The starting design is a nanobody that lays all three CDR loops across a mostly β-strand surface of its target, a histidine kinase/HSP90-like ATPase domain-containing protein from Bacteroidota.

Target: MKSYDVIINHKGNIDLAVIDSILLRLKNYIQDKQLDIVTRKRLYTLAVECLDNIYKHADNLEFHQDMFVEFPPRFIIEKIGEDYMIHTGNVIFEKNKEKITNKINKINSHDQNEINKLYKRALMHAEISDKGGAGLGLIVMARSTGQKIKYDFEKINDKFFYFAMQLTLKK

Starting nanobody: QVQLQESGGGLVQAGGSLRLSCKASGINFDFLRFTWYRQAPGKERELVALINAFDTTYTVDSVKGRFTISRDNVQNTVYLEMNNLKPEDTAVYYCNALHIARSIEYWGQGTQVTVSS

Predicted starting complex, target first:
Amino acid sequence: MKSYDVIINHKGNIDLAVIDSILLRLKNYIQDKQLDIVTRKRLYTLAVECLDNIYKHADNLEFHQDMFVEFPPRFIIEKIGEDYMIHTGNVIFEKNKEKITNKINKINSHDQNEINKLYKRALMHAEISDKGGAGLGLIVMARSTGQKIKYDFEKINDKFFYFAMQLTLKK
Amino acid sequence: QVQLQESGGGLVQAGGSLRLSCKASGINFDFLRFTWYRQAPGKERELVALINAFDTTYTVDSVKGRFTISRDNVQNTVYLEMNNLKPEDTAVYYCNALHIARSIEYWGQGTQVTVSS
């Protein structure tokens, strides 16, 4: 038997209250479906890192709230068979596009052993406390999934791009 | 501009096989979810099979075991292998691409599949 379910489908601003609400809905799903401890931990960890990443970018866009109408933040979790898929979307400054691209491509060039080494090195440097730790979040995403991070950029104008990511948790 | 071009349809006898292709251009193919839909005369369009960006697939029960969806990220092409075709498989088959975060769909023009008894 094969299933196709949408677990979370959020469209709109993502502030701390919204993050708490989304994570509560995910906890309820995890409990209701009685997910095994490994899947539960990985799925929740991915959700936290993805939502934090969206939040950090949205926080920097305070004066540009009108773009959230046409290019809203998105956070989506779906399940196909035994696989989970997380989709994100948010506006970013154009000046951050190359930096994000380079970080993701560097992470994607590493196998799982190399990702574990990057993770341990990043923890030893203790740069997790603020927005400067965004690179650690991407490492955690790659470590949790064991899969490459897929991404897409759509140019909005000279100052902004729409940044989308896809992650999968395969069984 | 994003374009989807279906091909491979035609007339085939029951029990036969066809392979549909959907060539995509002007898009980040690797990032999209693809779905084959079909619509028989007088019926609503229905989902047949889908494949996501990580090659996870879903196929509806009525064609499970007979139809297989796949994708080739080098050729930017999605396939629907249709085996053991039945007259009730007769329909126009449509390729659909979805950018999930943007909620944007792209549609091909469709290709006719006719299965004669």

All complexes here are modelled, and the binding outcomes are predicted from them, not measured. Numbering runs sequentially along each chain, without an antibody scheme.

Binder F31 in CDR1 lies against target K150, Y151, D152, A164, M165 and Q166. Binder F54 in CDR2 rests on target M85, K150, Q166, L167 and T168, while CDR3 reaches target R74, I76 and E154. Each mutant is compared with the template, the best design so far.

We begin with N52S and Y58A in CDR2, where the old residues touch target M85 and K2, respectively. Calculations indicate that the pair strongly disfavors complex formation. No reliable pose emerges, so contacts cannot explain why.

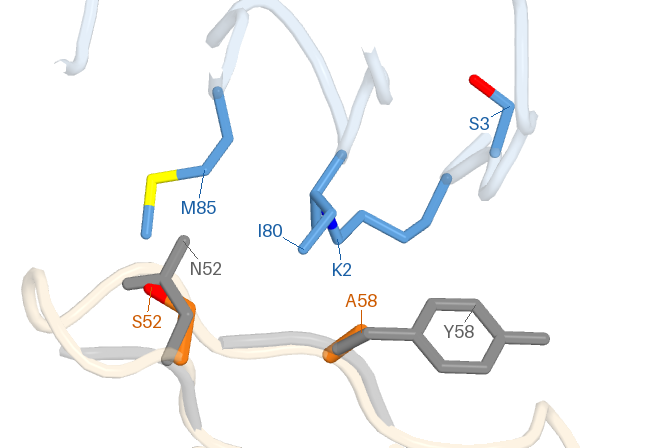
N52S and Y58A, overlaid on the earlier pose near target K2 and M85, with old side chains gray, new ones orange and target residues blue. Each close-up shows one of several predicted models, with close polar atoms joined by dashes; the description keeps to bonds found in a majority of the models.

The next mutant combines D30N, A53S and Y58A. Binder D30 grazes target K150, A53 rests against it, and Y58 meets target K2. Predicted binding versus the template: stronger. N30 and S53 make backbone hydrogen bonds to target K150, and S53 also bonds to target Q166, plausibly anchoring both loops. Y58A is evidently acceptable in this company. All three replacements carry forward.

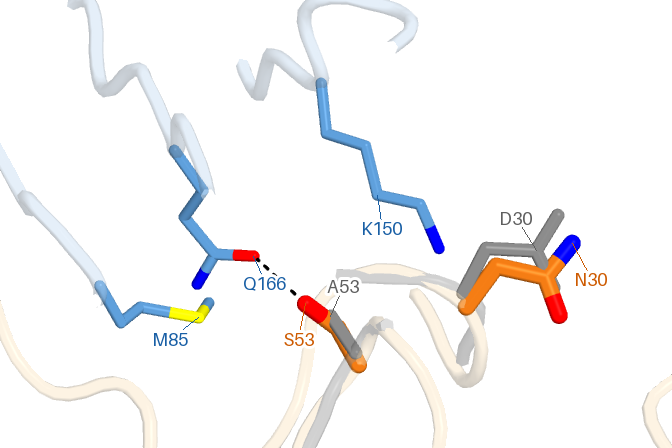
D30N and A53S beside target M85, K150 and Q166.

L50Y and N52L alter CDR2 residues that both touch target I80, with N52 also meeting M85. Predicted association is heavily disfavored relative to the template. The model finds no dependable pose, leaving crowding as only a guess.

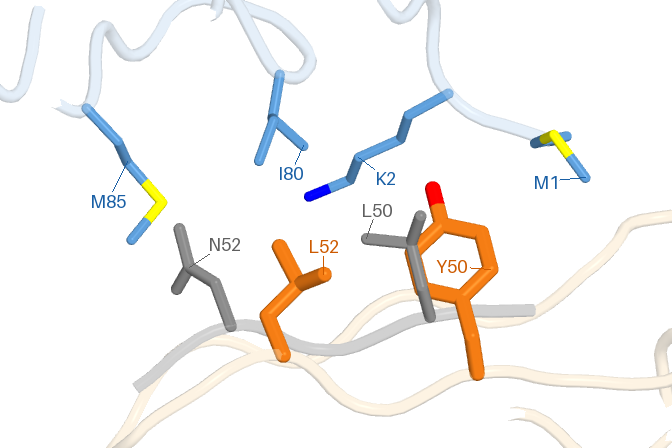
L50Y and N52L near target I80 and M85.

T56S and I100V each remove one carbon. Binder T56 touches target I80 and hydrogen-bonds to D83, while I100 in CDR3 contacts target I76 and H87. The calculations say this pair favors complex formation. Those contacts persist, and binder L50 and A58 gain packing on target Y4 and S3, though R102 loses some on target E154. Smaller side chains may let the loops settle better. This mutant becomes the template.

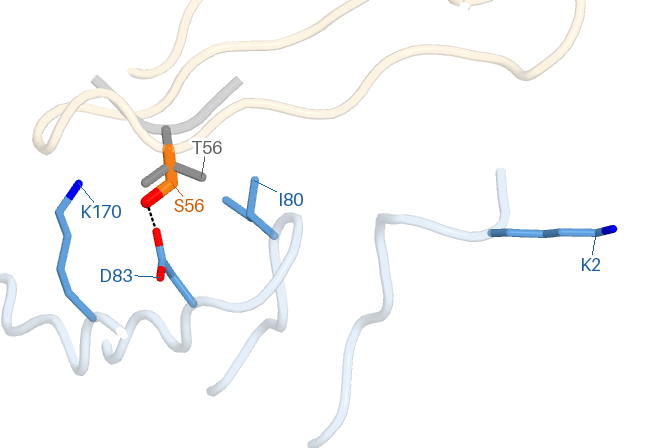
T56S beside target I80 and D83.

In CDR3, L98R and H99N replace a leucine with no steady contact and a histidine that hydrogen-bonds to target D152. Predicted binding against the template: about equivalent, so the template stays. Neither new residue holds a contact, suggesting that the histidine's bond contributes little.

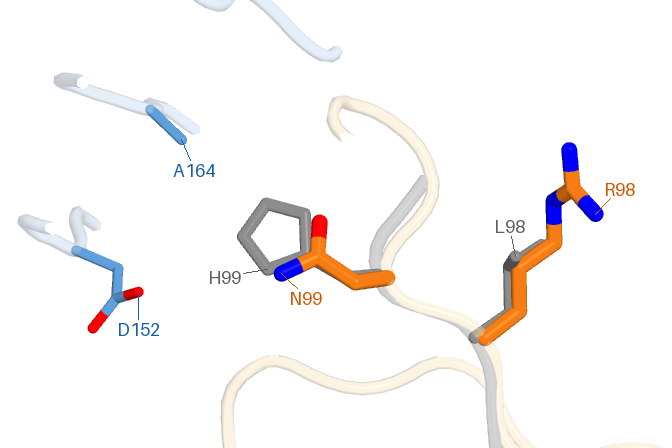
L98R and H99N near target D152 and A164.

S53E and F54L change the serine bonded to target K150 and Q166 and the ring spanning target M85 and T168. Modelled association is greatly disfavored. E53 keeps the serine's bonds, but L54 reaches only target T168, making lost packing a likely cause.

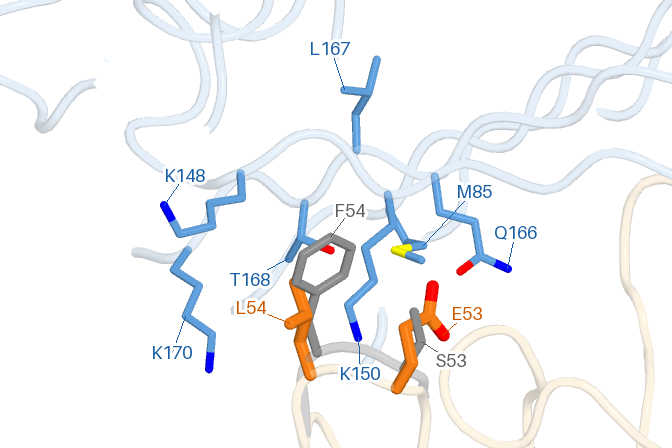
S53E and F54L among target M85, K150, Q166 and T168.

Now take R33H, F54E and S56Y. Binder R33 bonds to target Y4 and forms a salt bridge with E78, F54 covers its patch, and S56 bonds to target D83. Calculations indicate that the trio strongly disfavors binding. H33 offers target E78 only a hydrogen bond, Y56 loses target D83, and E54 packs less broadly. Its new salt bridge to target K150 apparently cannot compensate.

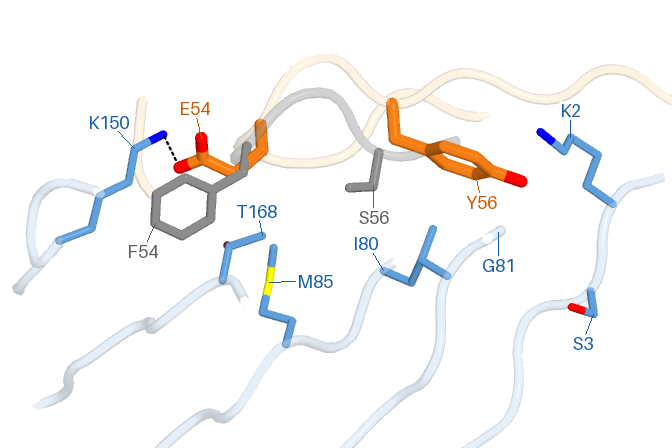
F54E and S56Y near target I80, M85 and K150.

F31V, F54S and S103R replace both interface phenylalanines and a CDR3 serine bonded to target R74. Expected binding versus the template: far weaker. Packing shrinks to target D152 for V31 and target T168 for S54, while R103 puts positive charge beside target R74. Lost surface and repulsion may both contribute.

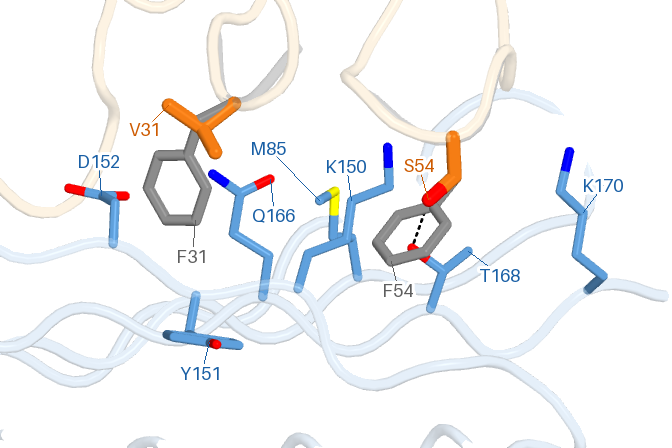
F31V and F54S near target D152, Q166 and T168.

L50F and F54I change the leucine on target Y4 and I80 and the ring over target M85 and Q166. Predicted association is disfavored. F50 adds target M1, but I54 misses target K150, Q166 and L167. Binder N30 and S53 also lose their backbone bonds to K150, so the ring may help position its neighbors.

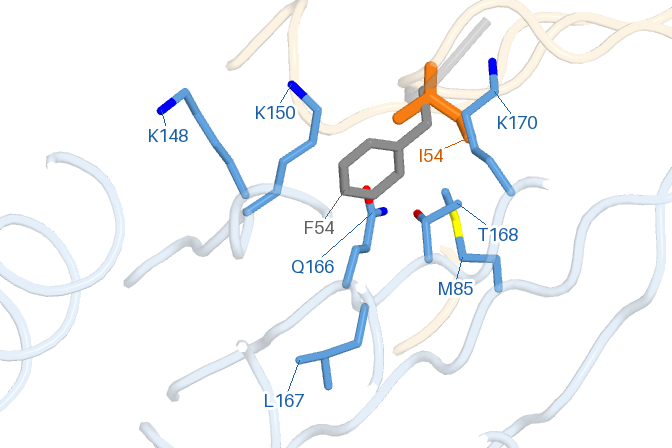
F54I among target M85, K150, T168 and K170.

S53R, S56D and A58Y alter CDR2 residues that meet target K150 and Q166, I80 and D83, and M1 and S3, respectively. By calculation, they strongly disfavor the complex. The pose shifts, with R53 pairing with target D152, D56 with target K150, and Y58 touching target Y4 and I80. CDR1 loses hydrogen bonds, suggesting that the new salt bridges come at the expense of the original fit.

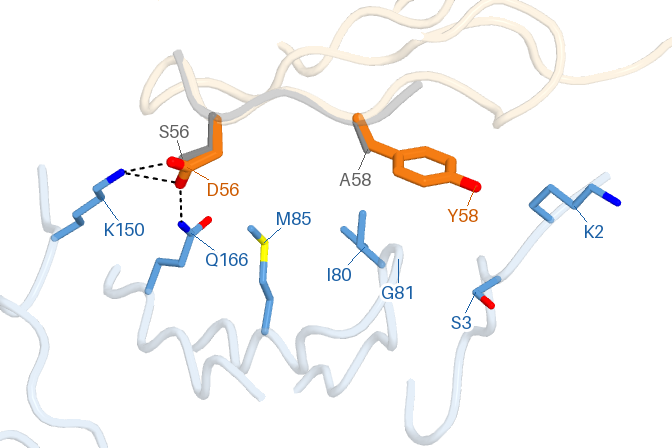
S56D and A58Y near target I80, K150 and Q166, with the old binder overlaid on the new pose.

N28Y replaces a CDR1 hydrogen-bond partner of target D152, and F54I again removes the ring from the target's M85 patch. Predicted binding beside the template: much weaker. Y28 rests on D152 and bonds to the backbone of target F153. I54 again covers less surface and the backbone bonds to target K150 vanish, a plausible shared cost in both F54I mutants.

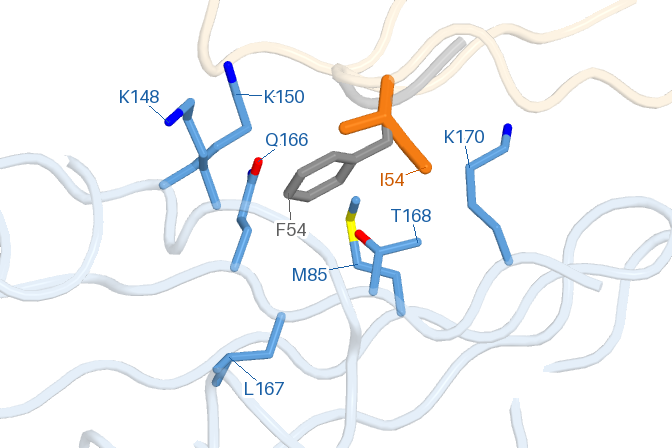
F54I beside target M85, Q166 and T168.

F31I and S53D change two residues that both engage target K150 and Q166. Computed association is heavily disfavored. D53 gains a salt bridge to K150, but I31 loses target A164, M165 and the backbone bond to Q166. Binder F54 also loses packing, so the two aromatic sites may be coupled.

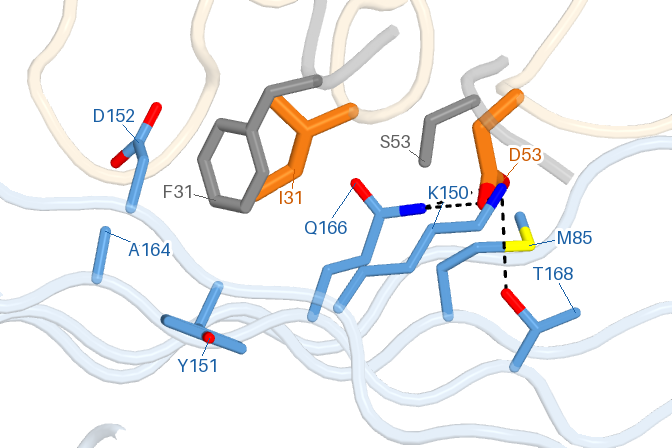
F31I and S53D among target K150, A164 and Q166.

N28K, S56V and A58W replace the hydrogen-bond partners of target D152 and D83 and the alanine on target M1 and S3. Calculations indicate that they disfavor complex formation. K28 forms a salt bridge with D152 and W58 reaches target Y4, but V56 lacks the bond to D83 and binder L50 leaves target I80. These losses may outweigh the gains.

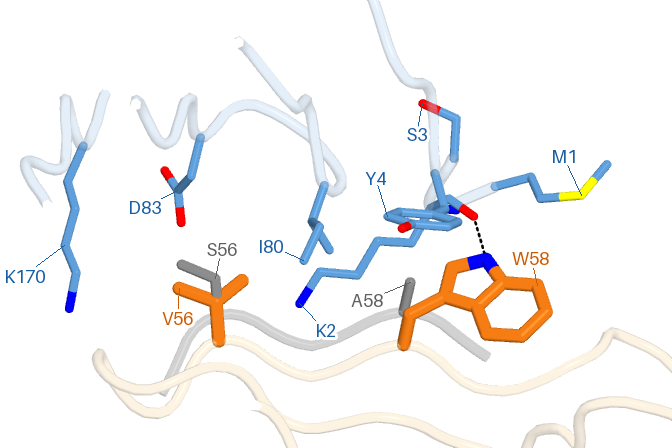
S56V and A58W near target S3, Y4, I80 and D83.

R33N and S53K change the arginine holding target Y4 and E78 and the serine holding target K150 and Q166. Modelled binding versus the template: far weaker. N33 has no steady partner, while K53 pairs with target D152 in a shifted pose. As with S53R, a long positive side chain may pull the binder out of register.

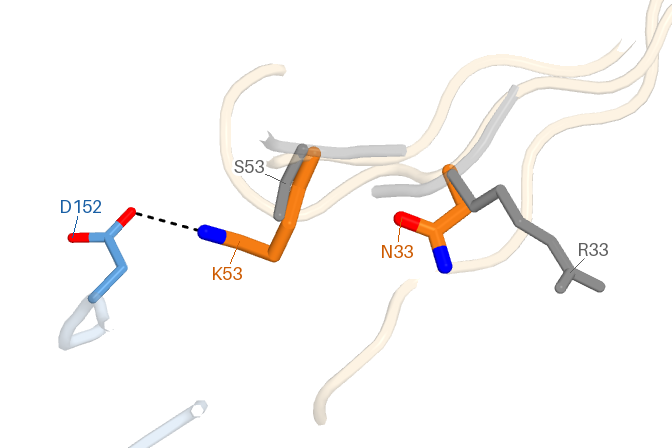
R33N and S53K with target D152, the old binder overlaid on the new pose.

Consider S56L, H99S and R102Q. Binder S56 and H99 bond to target D83 and D152, while R102 pairs with target E154, bonds to the E70 backbone and touches F71 and Y162. Predicted association is strongly disfavored. All those polar links disappear, and Q102 merely packs against target Y162 and A164. Since losing the histidine's bond was tolerated earlier, positions 56 and 102 are the likelier causes.

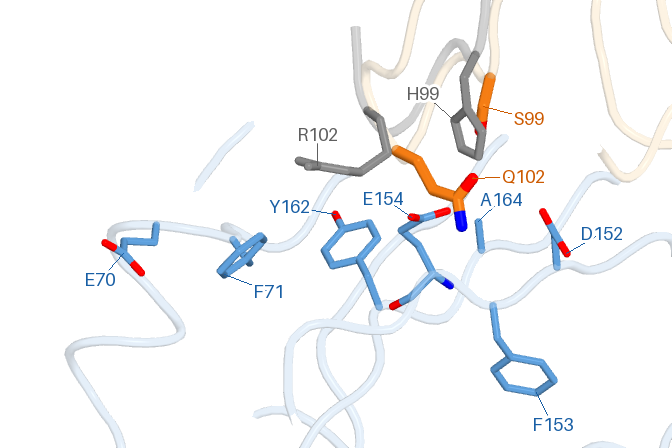
H99S and R102Q near target E70, D152, E154 and Y162.

F54Q and V100F replace the ring on the target's M85 patch and the valine on target I76 and H87. In the calculations, the pair disfavors complex formation. Q54 hydrogen-bonds to target K148 and T168, and F100 adds target V6 and E78. These gains perhaps fail to repay the packing lost at position 54.

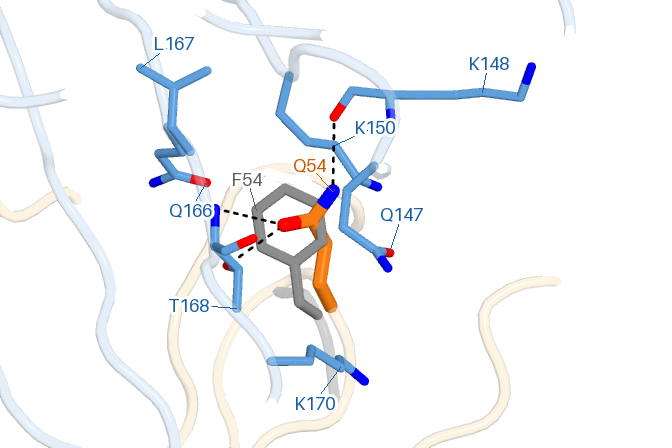
F54Q among target K148, K150 and T168.

The best design overall carries D30N, A53S, T56S, Y58A and I100V. It is predicted to bind far better than the start, with a confidently modelled interface.

Final nanobody: QVQLQESGGGLVQAGGSLRLSCKASGINFNFLRFTWYRQAPGKERELVALINSFDSTATVDSVKGRFTISRDNVQNTVYLEMNNLKPEDTAVYYCNALHVARSIEYWGQGTQVTVSS

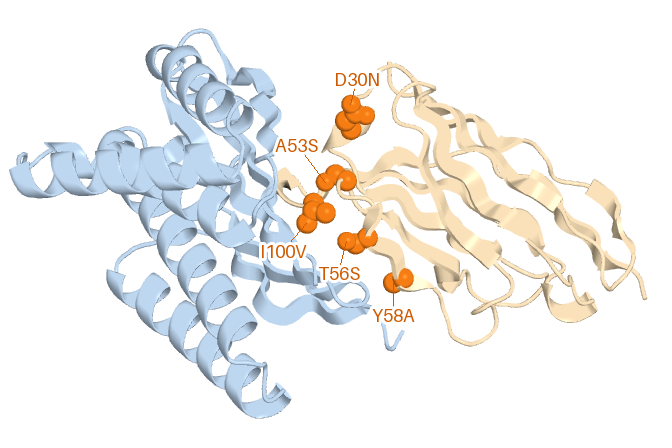
The final complex, with the target pale blue, the binder pale orange and side chains that differ from the start as orange spheres.

For this target, the predictions favor phenylalanines at binder positions 31 and 54, spread over the strands around target K150 and Q166, and arginines at 33 and 102, paired with target E78 and E154. They favor compact polar residues around the rings (binder N28, N30, N52, S53 and S56) and modest nonpolar ones at L50, A58 and V100. Because replacements came in groups, these individual preferences are inferences. The models argue against giving up either ring or arginine, putting charge at binder position 53, or adding bulk at 50 and 56. New salt bridges are not expected to help when they cost existing packing and hydrogen bonds.